Target, adenylyl-sulfate kinase from Comamonadaceae: MTSESERPALSPAPILWITGLSGVGKSTLARSLVAVLRAQGQRPLLLDGDELRQLLEAPEEQDSHLPAQRLQRAWRTARMAQWAALQGIPVIVATISLRHDVQAWSRAGLAPYAEILLQADLELLRRRKPALYGAPGGVPVPHVVGIDVVAEYPIRPELVLQQDFAEGSRSRHLDQALDLWLALRGQPLEAC

Starting minibinder: QLSSKEYIRIKLYEFYRRVREYRREDRRAEAAAAGDDDEEGEEEDEEEFDEAFEEFLPAFLAL

The predicted pose of the binder on its target:
Amino acid sequence: MTSESERPALSPAPILWITGLSGVGKSTLARSLVAVLRAQGQRPLLLDGDELRQLLEAPEEQDSHLPAQRLQRAWRTARMAQWAALQGIPVIVATISLRHDVQAWSRAGLAPYAEILLQADLELLRRRKPALYGAPGGVPVPHVVGIDVVAEYPIRPELVLQQDFAEGSRSRHLDQALDLWLALRGQPLEAC
Amino acid sequence: QLSSKEYIRIKLYEFYRRVREYRREDRRAEAAAAGDDDEEGEEEDEEEFDEAFEEFLPAFLAL
Repeated sequence: MTSESERPALSPAPILWITGLSGVGKSTLARSLVAVLRAQGQRPLLLDGDELRQLLEAPEEQDSHLPAQRLQRAWRTARMAQWAALQGIPVIVATISLRHDVQAWSRAGLAPYAEILLQADLELLRRRKPALYGAPGGVPVPHVVGIDVVAEYPIRPELVLQQDFAEGSRSRHLDQALDLWLALRGQPLEAC
Repeated sequence: QLSSKEYIRIKLYEFYRRVREYRREDRRAEAAAAGDDDEEGEEEDEEEFDEAFEEFLPAFLAL
């Protein structure tokens, strides 16, 4: 006999995971997408990895580049995204989190789930972010994902976006991300 | 100085309260759109939300 007859079970909300190297524009895309969705009456929760790092890591851990600490940050982010989605809140995650084991776990357990991989030419990132990646021809900066730390890019992302920082790219990326989000929610695009 | 685990616990409760408020706002927006004013359902949802977090917290801290 069920005591749950009058209370609906919580249904998982979708998770859209935006990933890529540091400086590639993940947060810009995520914030733009959230703004458009809010204008359409949706209220996704944004989990930005940079902000979450300050929330999820003890002070003695915050500057660690050790593989174990990097993995712990990735798992903590994934667990928070899962927990929020289980509360019925659609989640958009913007993190580096380039680890196959975390990606596989998230895809298997965080349904409905989709990944966007935002990619840029590394030379372009070096020019735009020399403090992060090291200036061209300068002293290498150690422990940088995509340089001396392996980036485990998603194997089968639903969407791959090329970031060239050109004027029209932001608008195109937003349109493509919105299309994916609406498909993830089961809402068809309006006819053109 | 707080221990690492205690620091994370405090920050996670700050996150929990933010998500709780966000969920509350989202529920009210859905109810207003549907013309439904079910305050009793909100209280039951809040209790389930709080219980889910209390189950989540120990597993998270073990990470």

All structures and binding outcomes here are computed predictions, untested by experiment.

Q: True or false: the binder mutant p.Ala29Gly + p.Ala59Val and the starting design are predicted to bind about equally?

A: True, about equally. Binder position 29, in helix 1, makes no lasting contact either way, and position 59, in helix 2, only grazes target Arg79 as alanine or valine. The starting design remains the current lead.

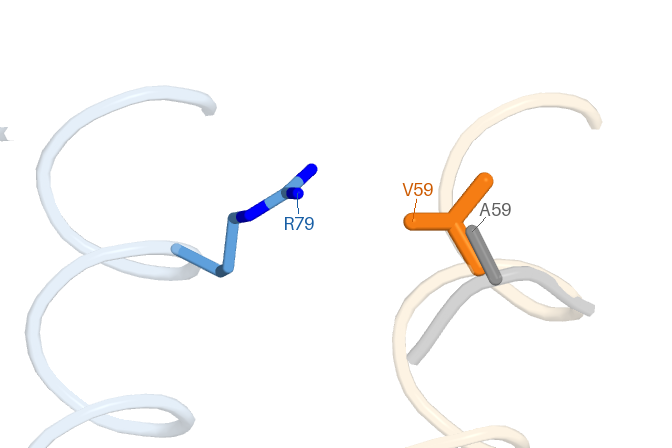
Binder p.Ala59Val beside target Arg79, with the old side chain gray, the new orange and the target blue. Dashes in these pictures mark polar contacts in a single prediction; only those that persist from model to model count as bonds in the text.

Q: Would p.Phe15His + p.Glu44Leu bind more weakly than the current lead, or more strongly?

A: Far more weakly, the prediction says. Binder Phe15 originally rests on target Met80 and Trp83, and binder Glu44 on target Arg7. The mutant cannot be placed reliably. Polar histidine may suit that greasy patch poorly, though neither substitution is isolated.

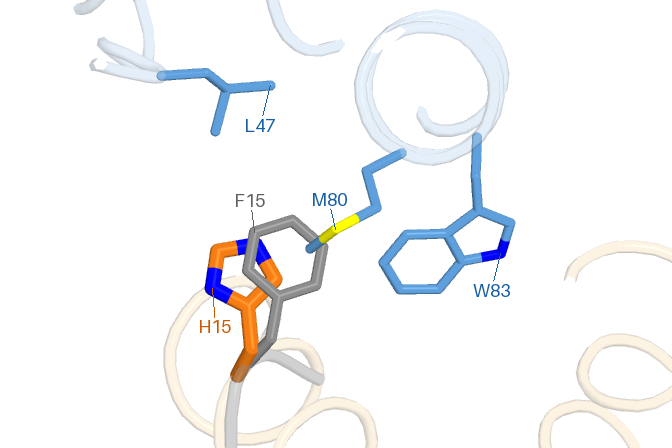
Binder p.Phe15His, overlaid on the current lead's pose, near target Leu47, Met80 and Trp83.

Q: Is predicted binding worse or better with p.Leu12Tyr + p.Phe56Leu?

A: Much worse, with no dependable bound arrangement. Beforehand, binder Leu12 brushes target Met80, and binder Phe56 lies against target Arg79 and Trp83. Crowding by tyrosine or loss of the phenylalanine ring could be responsible.

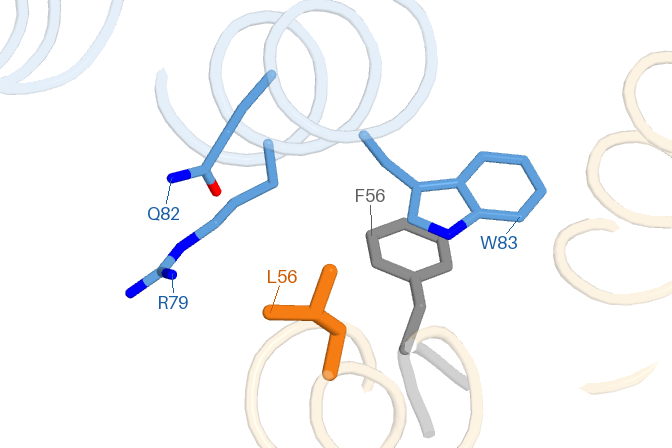
Binder p.Phe56Leu near target Arg79, Gln82 and Trp83.

Q: What happens to modelled binding with p.Ser4Gly + p.Phe15Gly + p.Phe53Met + p.Ala59Ser?

A: It deteriorates sharply, and the binder's placement becomes uncertain. The substitutions remove a hydroxyl bonded to target Glu60 and rings that meet target Trp83. Glycines may also loosen helix 1.

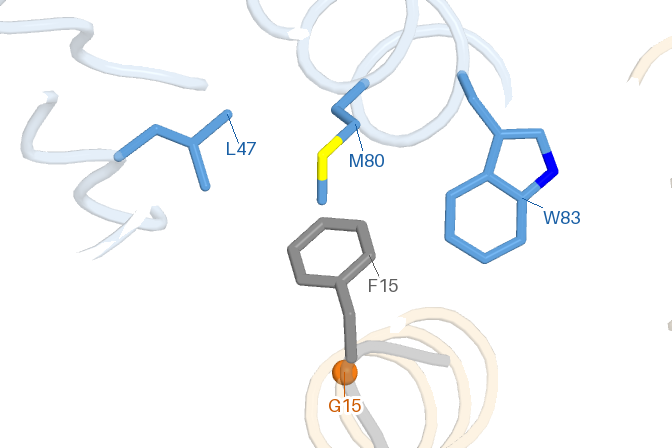
Binder p.Phe15Gly, overlaid on the current lead's pose, near target Leu47, Met80 and Trp83.

Q: Quick question: does p.Arg23Glu + p.Glu48Asp improve predicted binding?

A: No, it is far worse, and no convincing complex emerges. Binder Arg23 donates a hydrogen bond to target Gln87's backbone, which glutamate cannot do, while binder Glu48 merely skims target Arg7 and Pro8. Negative charge at 23 is a possible cause.

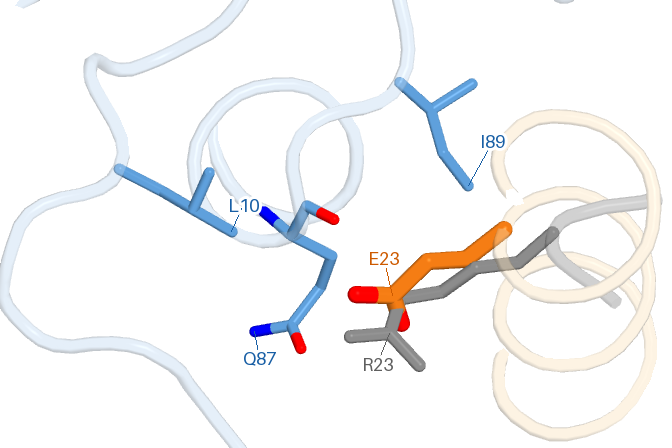
Binder p.Arg23Glu near target Leu10, Gln87 and Ile89.

Q: Is p.Ala52Ser + p.Ala59Glu expected to be a poorer binder than the current lead?

A: No, a far better one. The alanines hardly reach the target, whereas Ser52 hydrogen-bonds to target Trp83 and Gln87, and Glu59 forms a salt bridge with target Arg79. Either polar addition to helix 2 could explain the gain. This mutant becomes the current lead.

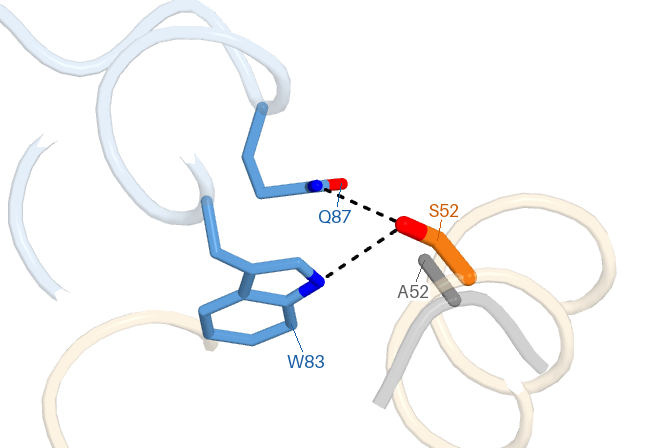
Binder p.Ala52Ser beside target Trp83 and Gln87.

Q: True or false: p.Leu12Met and the current lead are predicted to bind about equally?

A: False; the mutant is predicted to bind better. Binder Leu12 has no persistent contact here, but methionine settles against target Met80, probably because its flexible, unbranched chain reaches farther. It becomes the current lead.

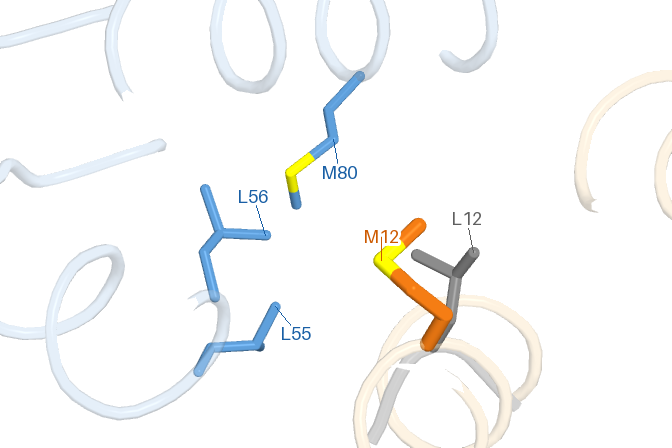
Binder p.Leu12Met near target Leu55, Leu56 and Met80.

Q: Would p.Ala31Arg weaken or strengthen computed binding?

A: Probably neither. Alanine and arginine alike fail to engage the target from this part of helix 1, and the current lead stays.

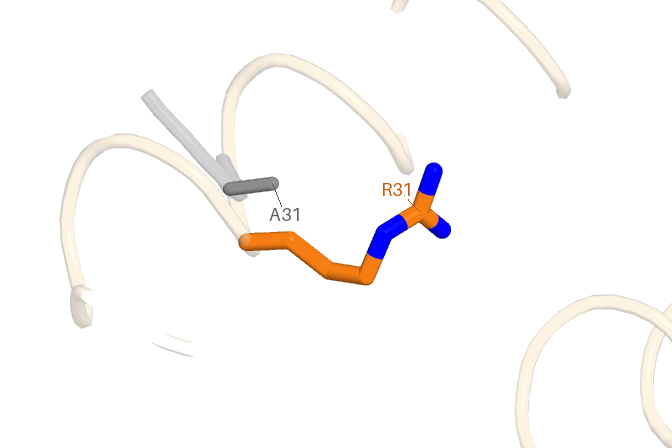
Binder p.Ala31Arg, with no target residue close enough to draw.

Q: Is modelled binding worse or better with p.Tyr7His + p.Phe15Leu + p.Glu25Asp + p.Phe56Met?

A: Far worse. Binder His7 loses tyrosine's hydrogen bond to target Gln54's backbone and its packing along target Glu57 to Pro59. Binder Leu15 keeps target Met80 but releases Leu45 and Trp83. Binder Asp25 drops the salt bridge to target Arg43, and binder Met56 leaves target Arg79. The smaller side chains seem to fall short collectively.

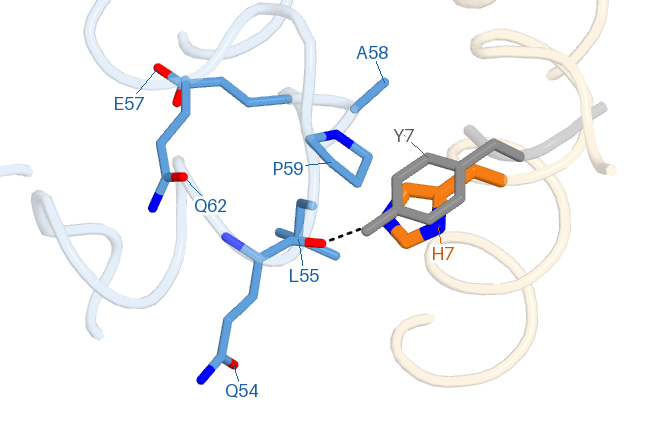
Binder p.Tyr7His near target Gln54, Glu57, Ala58 and Pro59.

Q: What happens to predicted binding with p.Ser4Thr + p.Ile8Tyr + p.Leu61Gln + p.Leu63Phe?

A: It falls steeply, which the contacts do not readily explain. Binder Tyr8 retains target Leu56 and adds hydrogen bonds, including to target Glu61 and Arg76. Binder position 4 switches from target Glu61 to Glu60, position 63 trades target Arg76 for Trp75, and binder Gln61 stays clear.

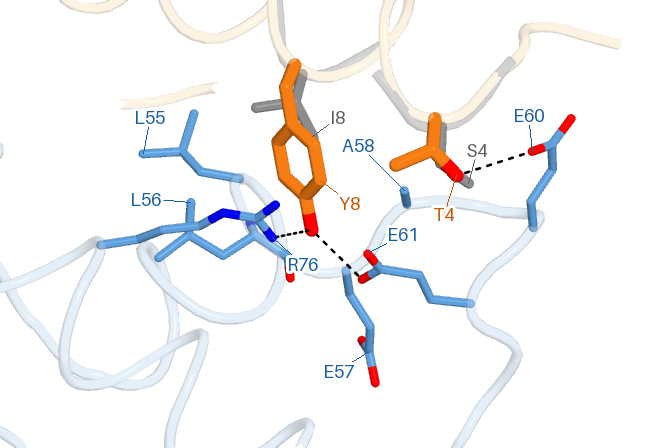
Binder p.Ile8Tyr + p.Ser4Thr near target Leu56, Glu60, Glu61 and Arg76.

Q: Quickly, does p.Ile8Leu + p.Lys11Asn + p.Arg18Ile + p.Tyr22Lys raise expected binding?

A: No, it stays about the same. Binder Leu8 adds packing against target Arg76, and binder Asn11 bonds to target Leu55's backbone. However, binder Ile18 largely withdraws from target Leu45, and binder Lys22 puts positive charge beside target Arg38, formerly tyrosine's hydrogen-bond partner. Gains and losses may cancel, and nothing is kept.

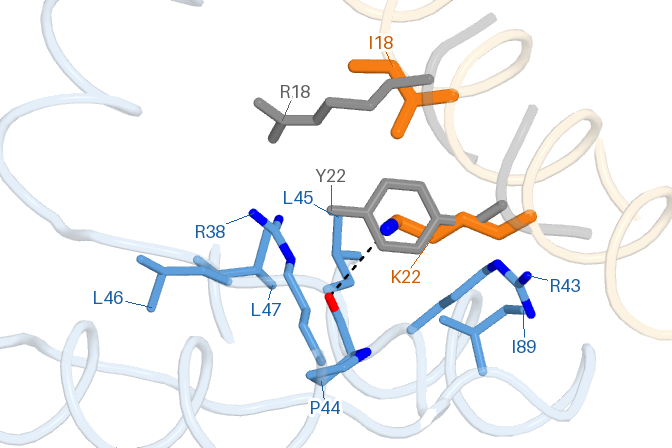
Binder p.Tyr22Lys + p.Arg18Ile near target Arg38, Pro44, Leu45 and Ile89.

Q: Is p.Ile8Asp predicted to be a poorer binder than the current lead?

A: Yes, much poorer. Aspartate gains a salt bridge to target Arg76 but gives up isoleucine's packing against target Leu56, and neighbouring binder Tyr7 loses its hold on target Gln54 and Pro59. Charge pairing apparently cannot replace hydrophobic contact here.

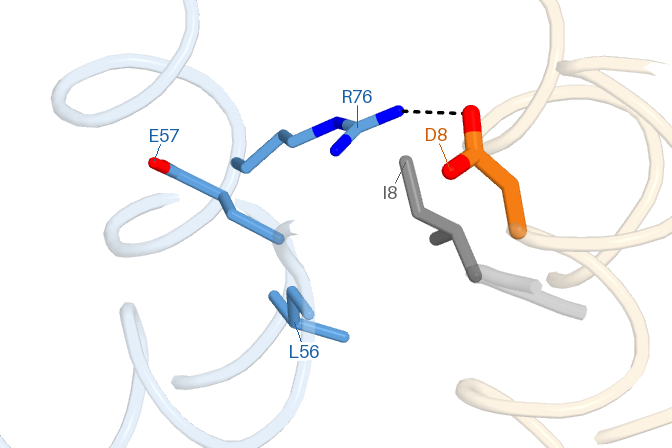
Binder p.Ile8Asp near target Leu56, Glu57 and Arg76.

Q: True or false: p.Ile8Leu + p.Arg23Tyr + p.Ala31Arg + p.Glu46Leu roughly matches the current lead in predicted binding?

A: False; it does better and becomes the current lead. Binder Tyr23 leans on target Gln87, which arginine now only brushes, and binder Leu8 preserves contact with target Leu56. Binder positions 31 and 46 remain off the interface, while binder Phe60 regains target Arg79. Tyrosine is a plausible contributor, but its effect is not isolated.

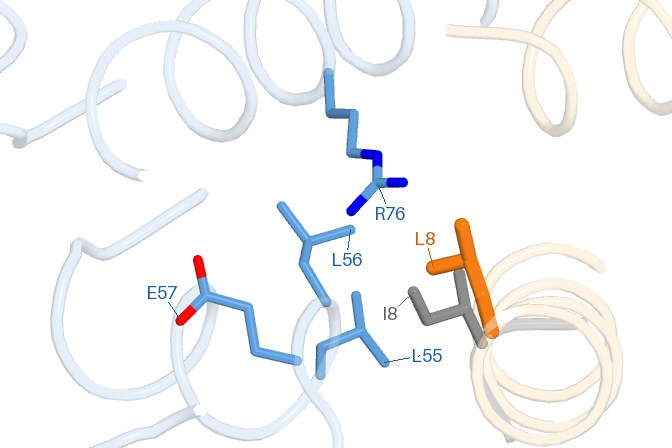
Binder p.Ile8Leu near target Leu55, Leu56, Glu57 and Arg76.

Q: Would p.Val19Met + p.Tyr22Trp bind more weakly or more strongly?

A: Probably neither; the predictions are roughly equal. Binder Met19 keeps target Trp83 and adds Leu45 and Ile89. Binder Trp22 exchanges target Arg38 and Leu45 for Gly88, Pro90 and hydrogen bonding with Arg43. The extra bulk seems mostly to redistribute contacts, and the current lead stays.

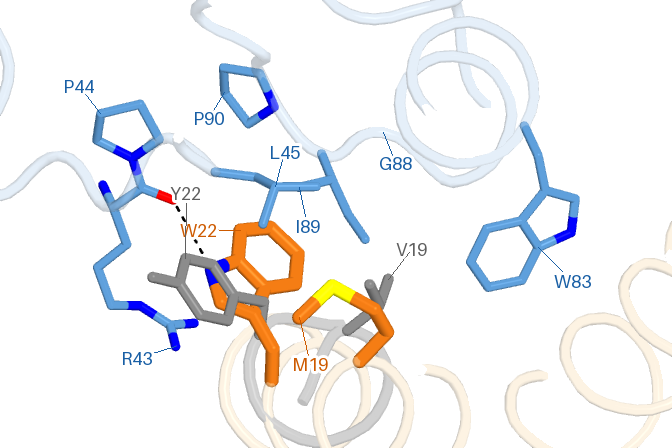
Binder p.Tyr22Trp + p.Val19Met near target Arg43, Leu45, Trp83 and Ile89.

Q: Is computed binding worse or better with p.Arg27Phe + p.Asp45Leu + p.Phe56Tyr + p.Leu63Val?

A: Much worse. Binder positions 27 and 45 lose only glancing contact with target Arg7. Binder Tyr56 adds hydrogen bonds to target Gln82 and the Arg79 backbone, and binder Val63 picks up target Trp75. These contacts leave the drop unexplained.

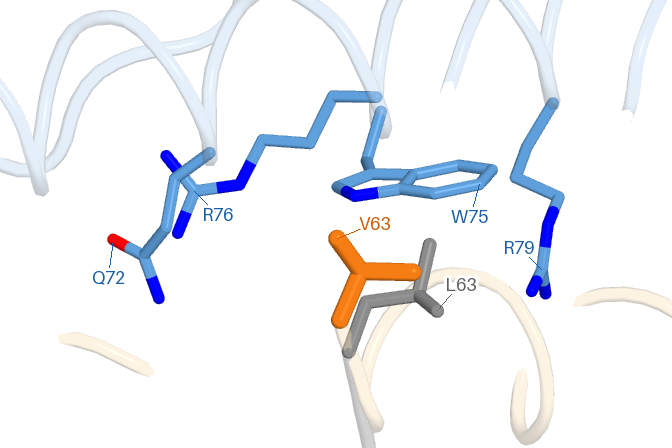
Binder p.Leu63Val near target Gln72, Trp75, Arg76 and Arg79.

Q: What happens to predicted binding when the binder carries p.Asp26Leu?

A: It stays about level. A salt bridge with target Arg43 gives way to packing against target Gly88, suggesting that this charge pair is replaceable. The substitution is not kept.

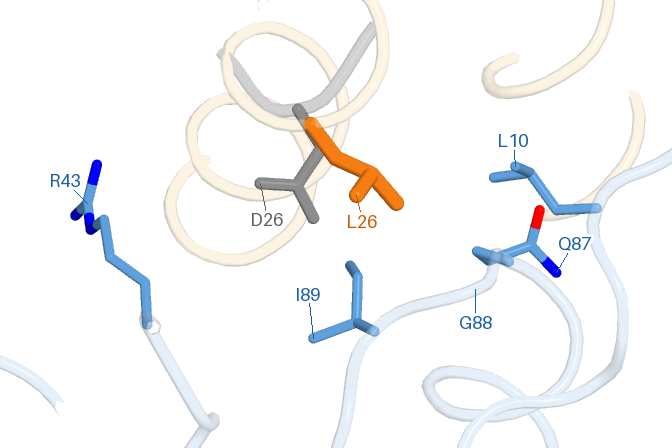
Binder p.Asp26Leu near target Arg43, Gly88 and Ile89.

Q: Quick question: does p.Tyr7Ile + p.Tyr23Thr + p.Asp45Tyr + p.Phe56Tyr improve modelled binding?

A: No, it is far worse. Of tyrosine's partners, binder Ile7 retains only target Ala58. Binder Thr23 lets go of target Gln87, which binder Tyr45 scarcely reaches, while binder Tyr56 preserves the old packing. Losing the rings at 7 and 23 may be the main cost.

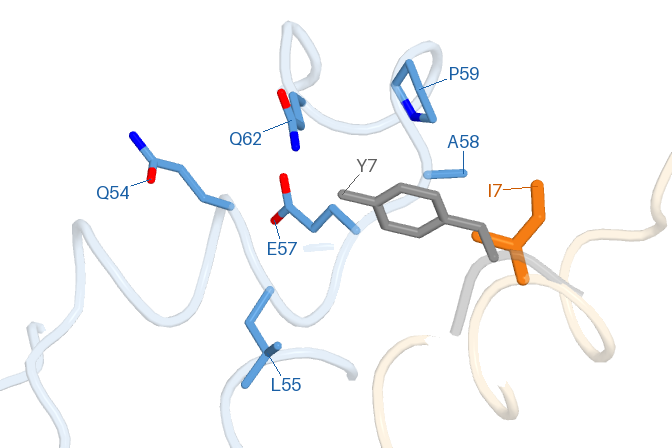
Binder p.Tyr7Ile near target Gln54, Glu57, Ala58 and Pro59.

Q: Is p.Lys11Asn expected to be a poorer binder than the current lead?

A: No, an equivalent one, and it is not kept. Both side chains rest against target Leu55. Asparagine also hydrogen-bonds to that residue's backbone, perhaps merely repaying the cost of displacing water.

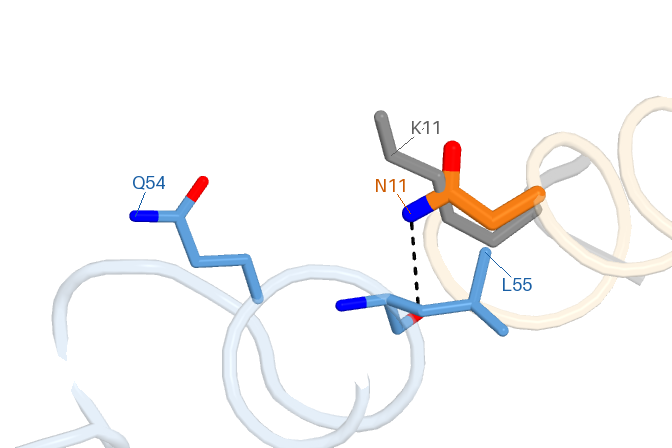
Binder p.Lys11Asn beside target Gln54 and Leu55.

The best design overall is predicted to bind far better than the start, with a confidently modelled interface. It carries p.Ile8Leu + p.Leu12Met + p.Arg23Tyr + p.Ala31Arg + p.Glu46Leu + p.Ala52Ser + p.Ala59Glu.

Final sequence: QLSSKEYLRIKMYEFYRRVREYYREDRRAERAAAGDDDEEGEEEDLEEFDESFEEFLPEFLAL

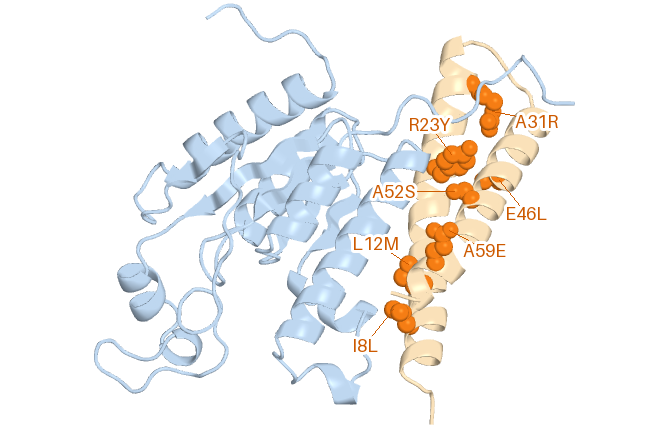
The final complex, target pale blue and binder pale orange, with side chains changed from the start as orange spheres.

The predictions favor a hydrophobic face over target Leu56, Met80 and Trp83. The binder supplies it with phenylalanines at 15, 49, 53, 56 and 60, leucine or isoleucine at 8, valine at 19, and methionine at 12, the only substitution shown to help alone. Around this core, they favor binder Tyr7 along target Glu57 to Pro59, binder Tyr23 against target Gln87, and a small hydroxyl at 52 for target Trp83 and Gln87. Binder Ser52 shares its gain with Glu59, although the latter's salt bridge is not among the final contacts.

Binder positions 11, 22, 26 and 31 appear tolerant. The predictions disfavor aspartate at 8 and every tested combination that replaces binder Tyr7, Phe15 or Phe56. Extra hydrogen bonds or salt bridges do not guarantee better predicted binding, especially when they cost hydrophobic packing.